Fitting a minibinder to a CopG helix

A phenylalanine sits partway along a helical stretch of the target, a ribbon-helix-helix CopG domain-containing protein from Planococcaceae. That stretch was the site for a 93-residue, three-helix minibinder. Every structure and every effect on binding here was computed, not measured.

Target: MDILIRDVDPHAMKKIDEWAKKKNLSRQSYLKELIEKTTLLEMVSQADNSFEKQLQVNTLFMEKTSDSVYELVDLLKKLMAVDE

Starting binder: MSLLEIAKEKIENAIEELKEALDILEKLAKKKGKLKNAAFLVGKYLGLLENYAKGIDKDHKKSKDKEIKEKEKQVEDGFKDFEKALKEIEKEL

Predicted complex (target, then binder):
Amino acid sequence: MDILIRDVDPHAMKKIDEWAKKKNLSRQSYLKELIEKTTLLEMVSQADNSFEKQLQVNTLFMEKTSDSVYELVDLLKKLMAVDE
Amino acid sequence: MSLLEIAKEKIENAIEELKEALDILEKLAKKKGKLKNAAFLVGKYLGLLENYAKGIDKDHKKSKDKEIKEKEKQVEDGFKDFEKALKEIEKEL
């Protein structure tokens, strides 16, 4: 679903833009990721059975994997700049 | 969206992102032999994720807890080697 958020503190948005840039994400994509990650963490704390808890933990682990892939890409860009 | 659908989407996204990064790393490893081990470790982790993704829908629906936990452990151990690969690449800076 689409959302509209108004009147956000400009200093907060500057930090969001900086963090999104480090991950090679747009502002929109970074905020979407943040919202969905936050709700997944809350769902883990409220999971009613072991199957749902396992899925939530696995989903959060894949988020960790994605973060590490972004680190990999950043390292490769730096290495190409040094060697070229 | 169900928890299973969310889990499948996140795994598929991680696999796609990793494939793109691995393609670059493999090309660099052909020029720089010190990157070959890192490329091997990253490629191994991709294979573990793909194996896990293939089973996520079937294994969870069939309540195959032992097989699910075994695959999860393989992915977790592979991730530790992936982190090691990142350190090896960083040393080449």

Each variant was made from, and compared with, the best design so far, the incumbent. Mutations are always in the binder, and the residues they contact are the target's.

1. L3→N/K32→R/D65→L/E72→H seemed to enhance predicted affinity, and became the incumbent. L65 settled against target S50, F51 and Q54, where aspartate had only grazed Q54. H72 lay along V57, N58 and F61, though without glutamate's hydrogen bond to N58. N3 traded some packing for a hydrogen bond to E52, and R32 kept the salt bridge to D83. Better cover of the target's phenylalanines may have helped.

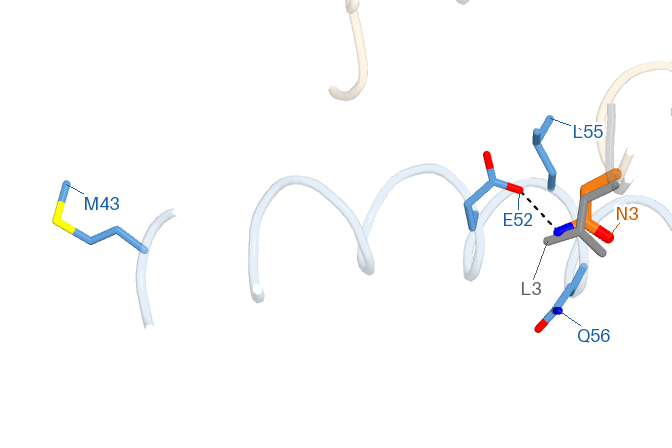
L3→N near target M43, E52, L55 and Q56, with the old side chain gray, the new one orange and target residues blue. Throughout, dashed lines are the polar contacts of just the one model drawn; the text goes by what most predictions agree on, which may be fewer bonds.

2. I68→H/K69→Y yielded a binder predicted to grip the target less firmly than the incumbent. H68 touched target Q54 as well as F51, while Y69 left Q54 for M43. A polar imidazole may have suited F51 less well than isoleucine did.

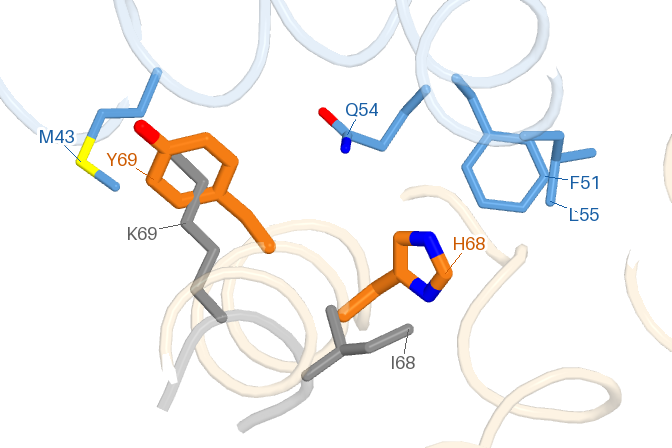
I68→H/K69→Y with target M43, F51, Q54 and L55.

3. With R32→K/F79→I, the modelled hold was looser. The salt bridge to target D83 survived, but I79 reached only F61 and K64, whereas the ring had extended to S68. That shorter reach is a plausible cause.

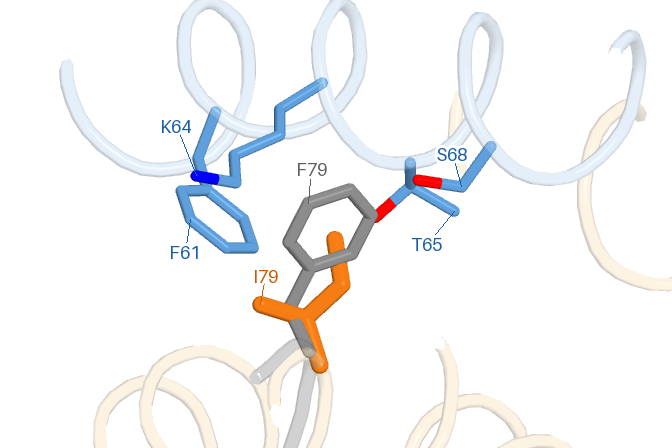
F79→I with target F61, K64, T65 and S68.

4. Variant L65→D/I68→F was predicted to be affinity-lowering. F68 spread across target F51, Q54 and L55, but D65 gave up leucine's packing and merely brushed F51. A short, charged side chain is a poor partner for an aromatic face, which probably outweighed any gain.

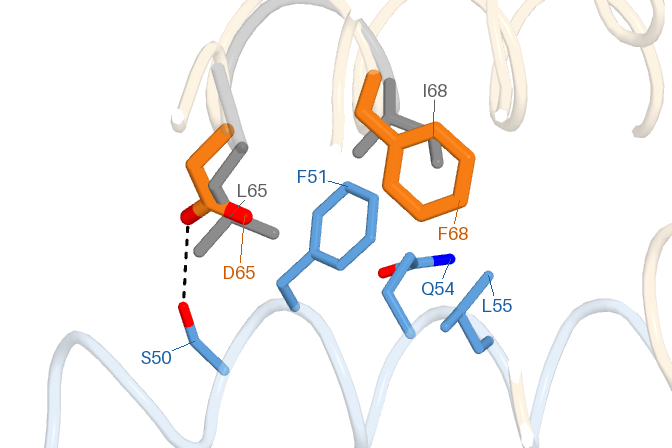
L65→D/I68→F with target S50, F51, Q54 and L55.

5. Swapping in E17→I/I89→V gave a stronger binder in the model, and a new incumbent. Glutamate had hardly engaged the target, whereas I17 rested on V69 and Y70. V89, though smaller, met L72 and L76 in addition to L75. Both put branched hydrocarbon against a greasy surface, and either could explain the gain.

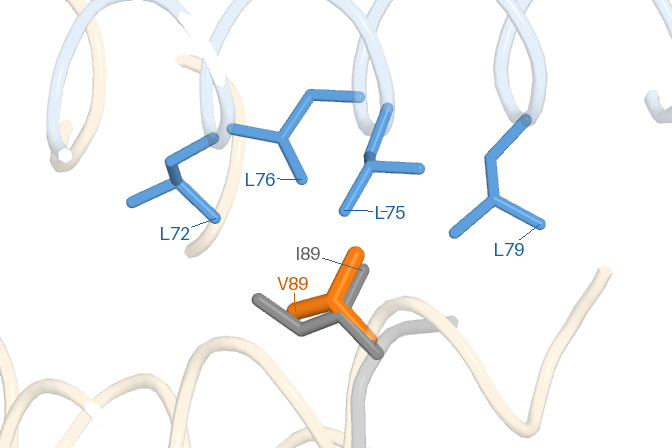
I89→V with target L72, L75, L76 and L79.

6. K10→I/L25→I/D59→T/V89→P seemed to diminish predicted affinity sharply. I10 lost the salt bridge to target E63, and P89 kept only L76 from valine's leucine cluster. Proline also lacks the backbone NH a helix needs, so it may have distorted helix 3. Contacts at binder positions 25 and 59 were unchanged.

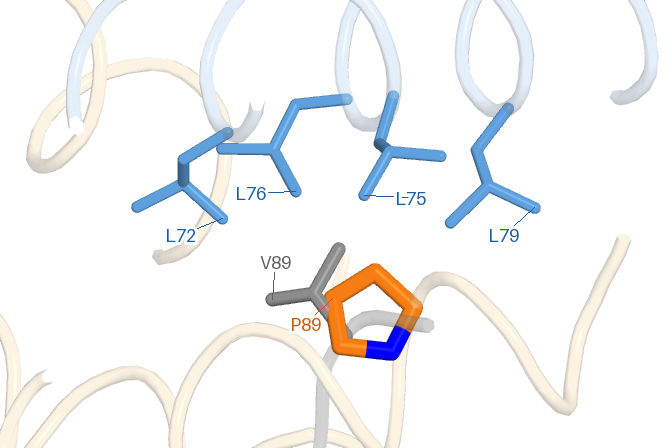
V89→P with target L72, L75, L76 and L79.

7. A7→T/Y52→L/I68→F/L86→K yielded a binder predicted to grip more firmly, and it took over as incumbent. T7 hydrogen-bonded to target T59 and the backbone of L55, which alanine had only skimmed. K86 gave up L75 but formed a hydrogen bond to S68 and a salt bridge to E71. F68, this time with binder L65 intact, moved onto Q54, L55 and N58. L52 lost tyrosine's bond to N58, a loss the new polar pairings may have more than repaid.

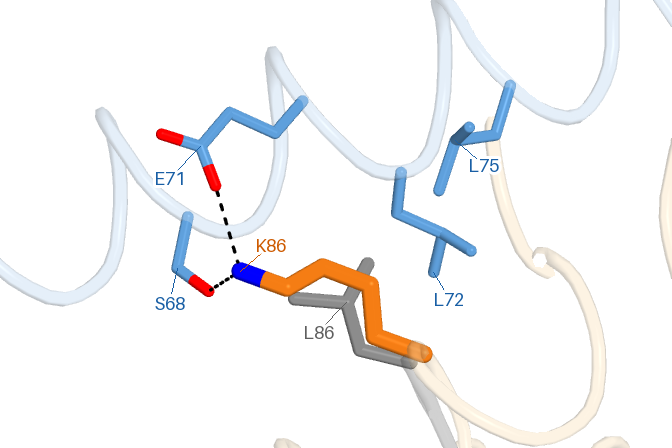
L86→K with target S68, E71, L72 and L75.

8. With E90→L/E92→P, the modelled hold was neither tighter nor looser, so the incumbent stayed. L90 still touched target L75, and P92 still touched L79. This close to the binder's end, a proline probably had little helix left to disturb.

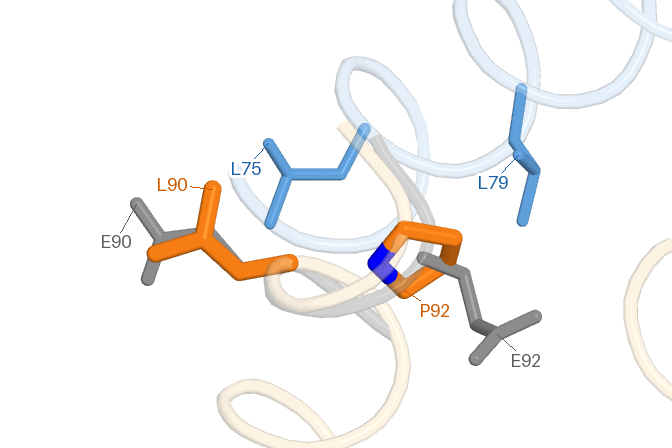
E90→L/E92→P with target L75 and L79, the old binder laid onto the new pose.

9. Variant I11→V/K61→L/K86→V/L93→M was predicted to be strongly affinity-lowering. V11 fell short of target M62, and V86 replaced the polar links to S68 and E71 with packing against L75. L61 added L55, and M93 exchanged L75 for V82, but those hydrophobic contacts apparently could not cover the losses.

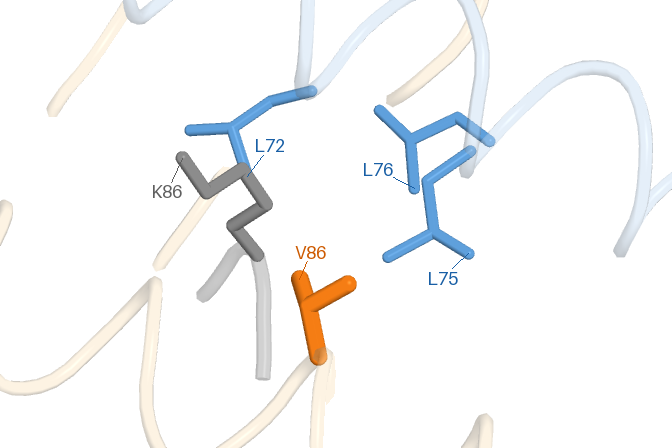
K86→V with target L72, L75 and L76, the old binder laid onto the new pose.

10. Swapping in I24→L/H60→Y produced a stronger predicted binder, which became the incumbent. L24 met target L76 and M80 just as isoleucine had. Histidine had made no lasting contact in the previous incumbent, but Y60 lay against F51 and L55 and hydrogen-bonded to E52. A ring tipped with a hydroxyl suits that mixed patch, making it the likelier contributor.

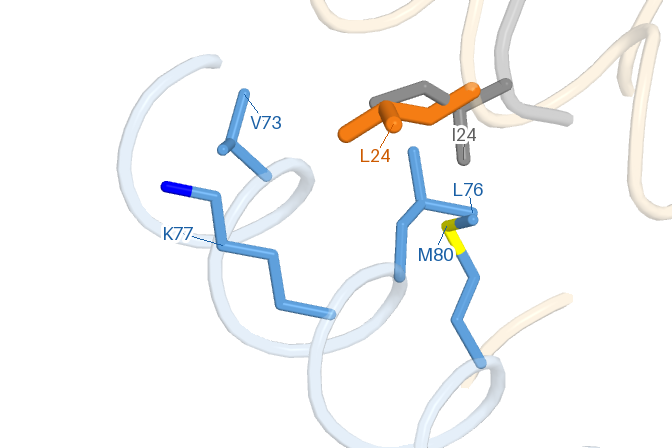
I24→L with target V73, L76, K77 and M80.

11. I56→Y/K64→V/L65→R/F79→Y seemed to reduce computed affinity. Y56 gained packing against target L55, Y79 added T65 and a hydrogen bond to S68, and V64 made no lasting contact. However, R65 retained only F51 of leucine's partners, and binder Y45 lost its bond to T65. As in variant 4, a charge at binder position 65 accompanied the decline.

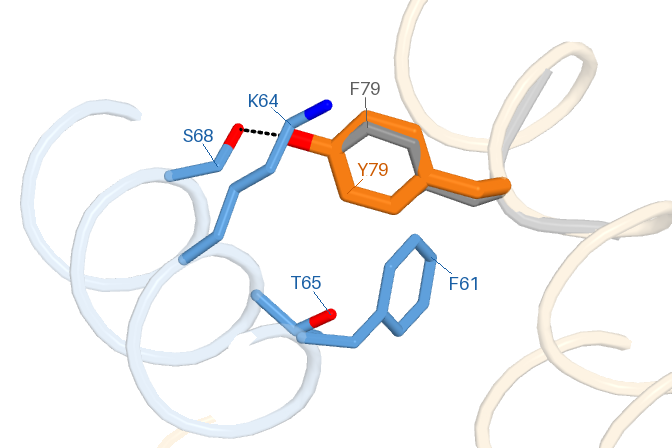
F79→Y with target F61, K64, T65 and S68, the old binder laid onto the new pose.

12. I6→Q/I11→L/V75→D/F82→K yielded a binder predicted to grip far less firmly. It could not be placed reliably, so its contacts are unknown. In the incumbent, V75 had rested against target F61, and F82 against S68, V69 and L72. Putting charges into those hydrophobic sites is a likely explanation.

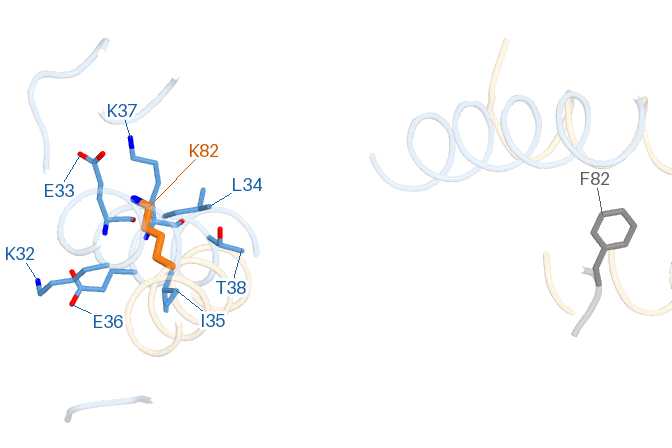
F82→K with target residues K32 through T38, the variant laid onto the earlier design's pose.

13. With I11→R/L25→F, the modelled hold loosened. R11 kept target M62 but lost N58, and binder T7 nearby shifted off L55. F25 reached L72 as well as L76. The long, charged arginine may have fitted poorly where isoleucine had nestled.

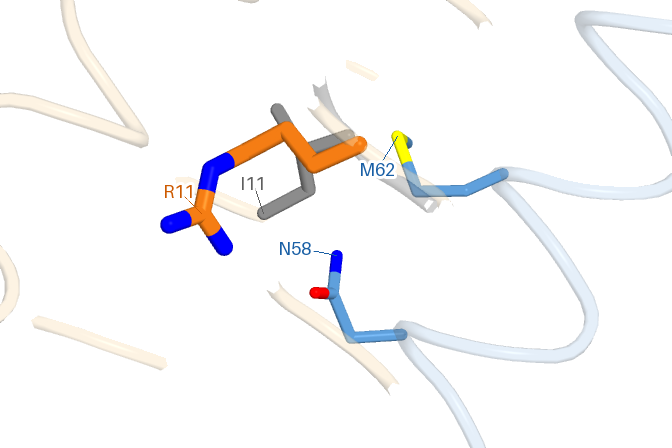
I11→R with target N58 and M62.

14. Variant L4→N/L28→V was predicted to be affinity-lowering. N4 left target L55 for F51, while binder N3 lost its L55 contact and T7 its bond to that residue's backbone. V28 kept L76, L79 and M80, so the trouble more likely lay at the start of helix 1.

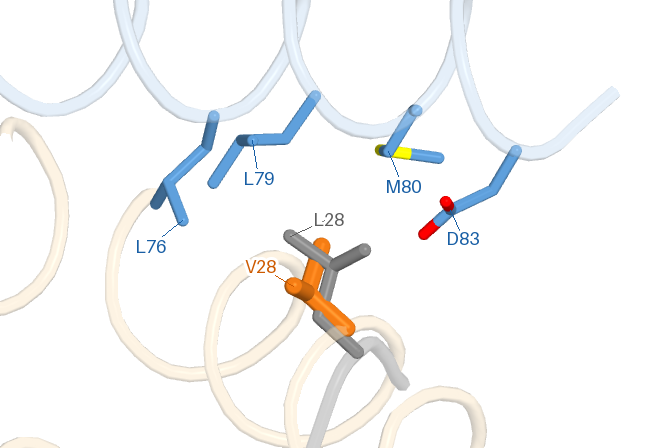
L28→V with target L76, L79, M80 and D83.

15. Swapping in K10→L/N13→D/L24→F/L25→Y gave a weaker binder in the model. F24 additionally reached target K77, and Y25 reached L72, while D13 made no lasting contact. L10 touched T59 and M62 but could not pair with E63. Losing that salt bridge may have cost more than the rings added.

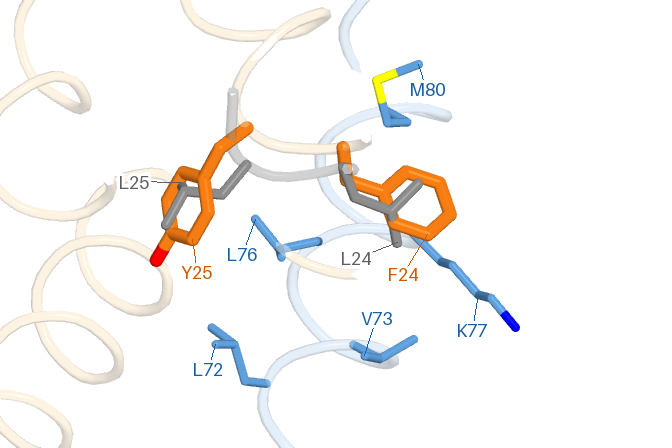
L24→F/L25→Y with target L72, V73, L76, K77 and M80.

16. V75→I/E76→V seemed to leave predicted affinity intact, and was not carried forward. Both positions stayed against target F61, and I75 also reached M62. The extra hydrophobic bulk was apparently tolerated but unneeded.

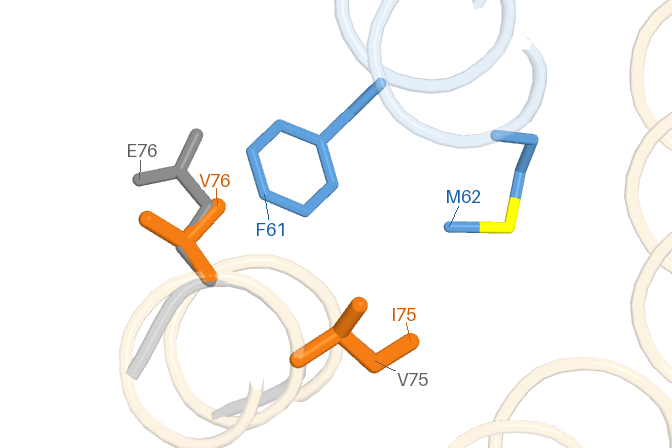
V75→I/E76→V with target F61 and M62.

17. L25→I/H72→K/E76→Q/E92→M yielded a binder predicted to grip about as firmly as the incumbent, which stayed. K72 left target V57 and F61 and moved its hydrogen bond from N58 to Q54, perhaps an even trade. The other mutated positions kept their partners.

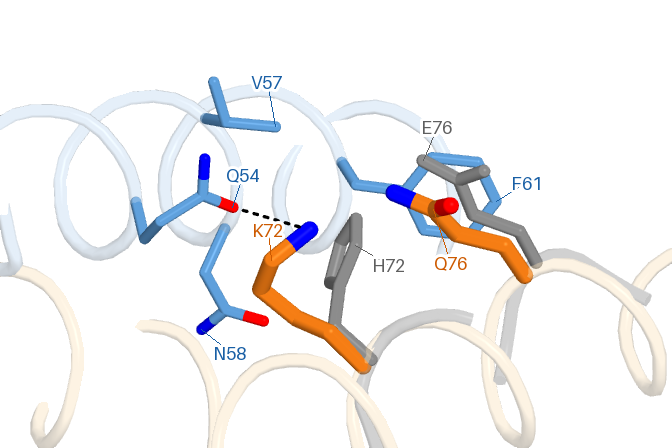
H72→K/E76→Q with target Q54, V57, N58 and F61.

18. With L18→Q/K69→V/K86→Y/L93→M, the modelled hold was looser. Y86 lay against target E71, L72 and L75 but lost lysine's salt bridge and hydrogen bond, echoing variant 9. Q18 put a polar group against target V69, binder V69 stayed on Q54, and M93 added L75. Losing lysine may have mattered, though both its replacements came with L93→M.

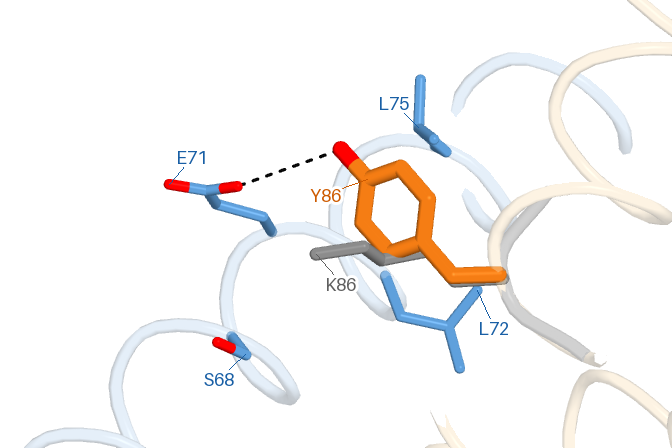
K86→Y with target S68, E71, L72 and L75, the old binder laid onto the new pose.

The best design overall was variant 10, which carried the mutations of variants 1, 5 and 7 along with its own. It was predicted to bind far better than the start, with a confidently modelled interface.

Final binder: MSNLEITKEKIENAIEILKEALDLLEKLAKKRGKLKNAAFLVGKYLGLLENLAKGIDKDYKKSKLKEFKEKHKQVEDGFKDFEKAKKEVEKEL

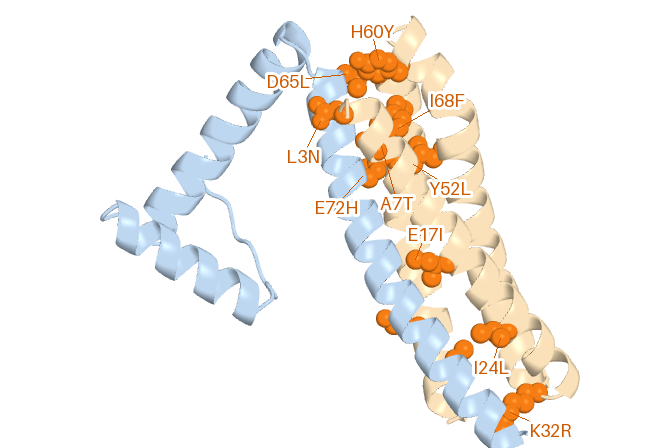
The final complex, with the target pale blue, the binder pale orange and side chains that differ from the start as orange spheres.

Because mutations always came in groups, any single position's role is an inference. The predictions favor hydrophobic cover along the target helix. Binder L4, Y60, L65 and F68 covered the patch around target F51 and L55, while I11, V75 and F79 covered the region of F61 and M62. Further along, binder I17, F82, L24, L28 and V89 met the strip from target V69 to M80.

The predictions also favor polar partners beside that surface: a small hydroxyl at binder position 7 for target T59, lysines at 10 and 86 for E63 and E71, and a positive charge at 32 for D83. Binder positions 76, 90 and 92 looked tolerant. They argue against charges at binder positions 11, 65, 75 and 82, smaller side chains at 11 and 79, a polar residue at 4, proline at 89, and trading either of those lysines for more hydrophobic contact.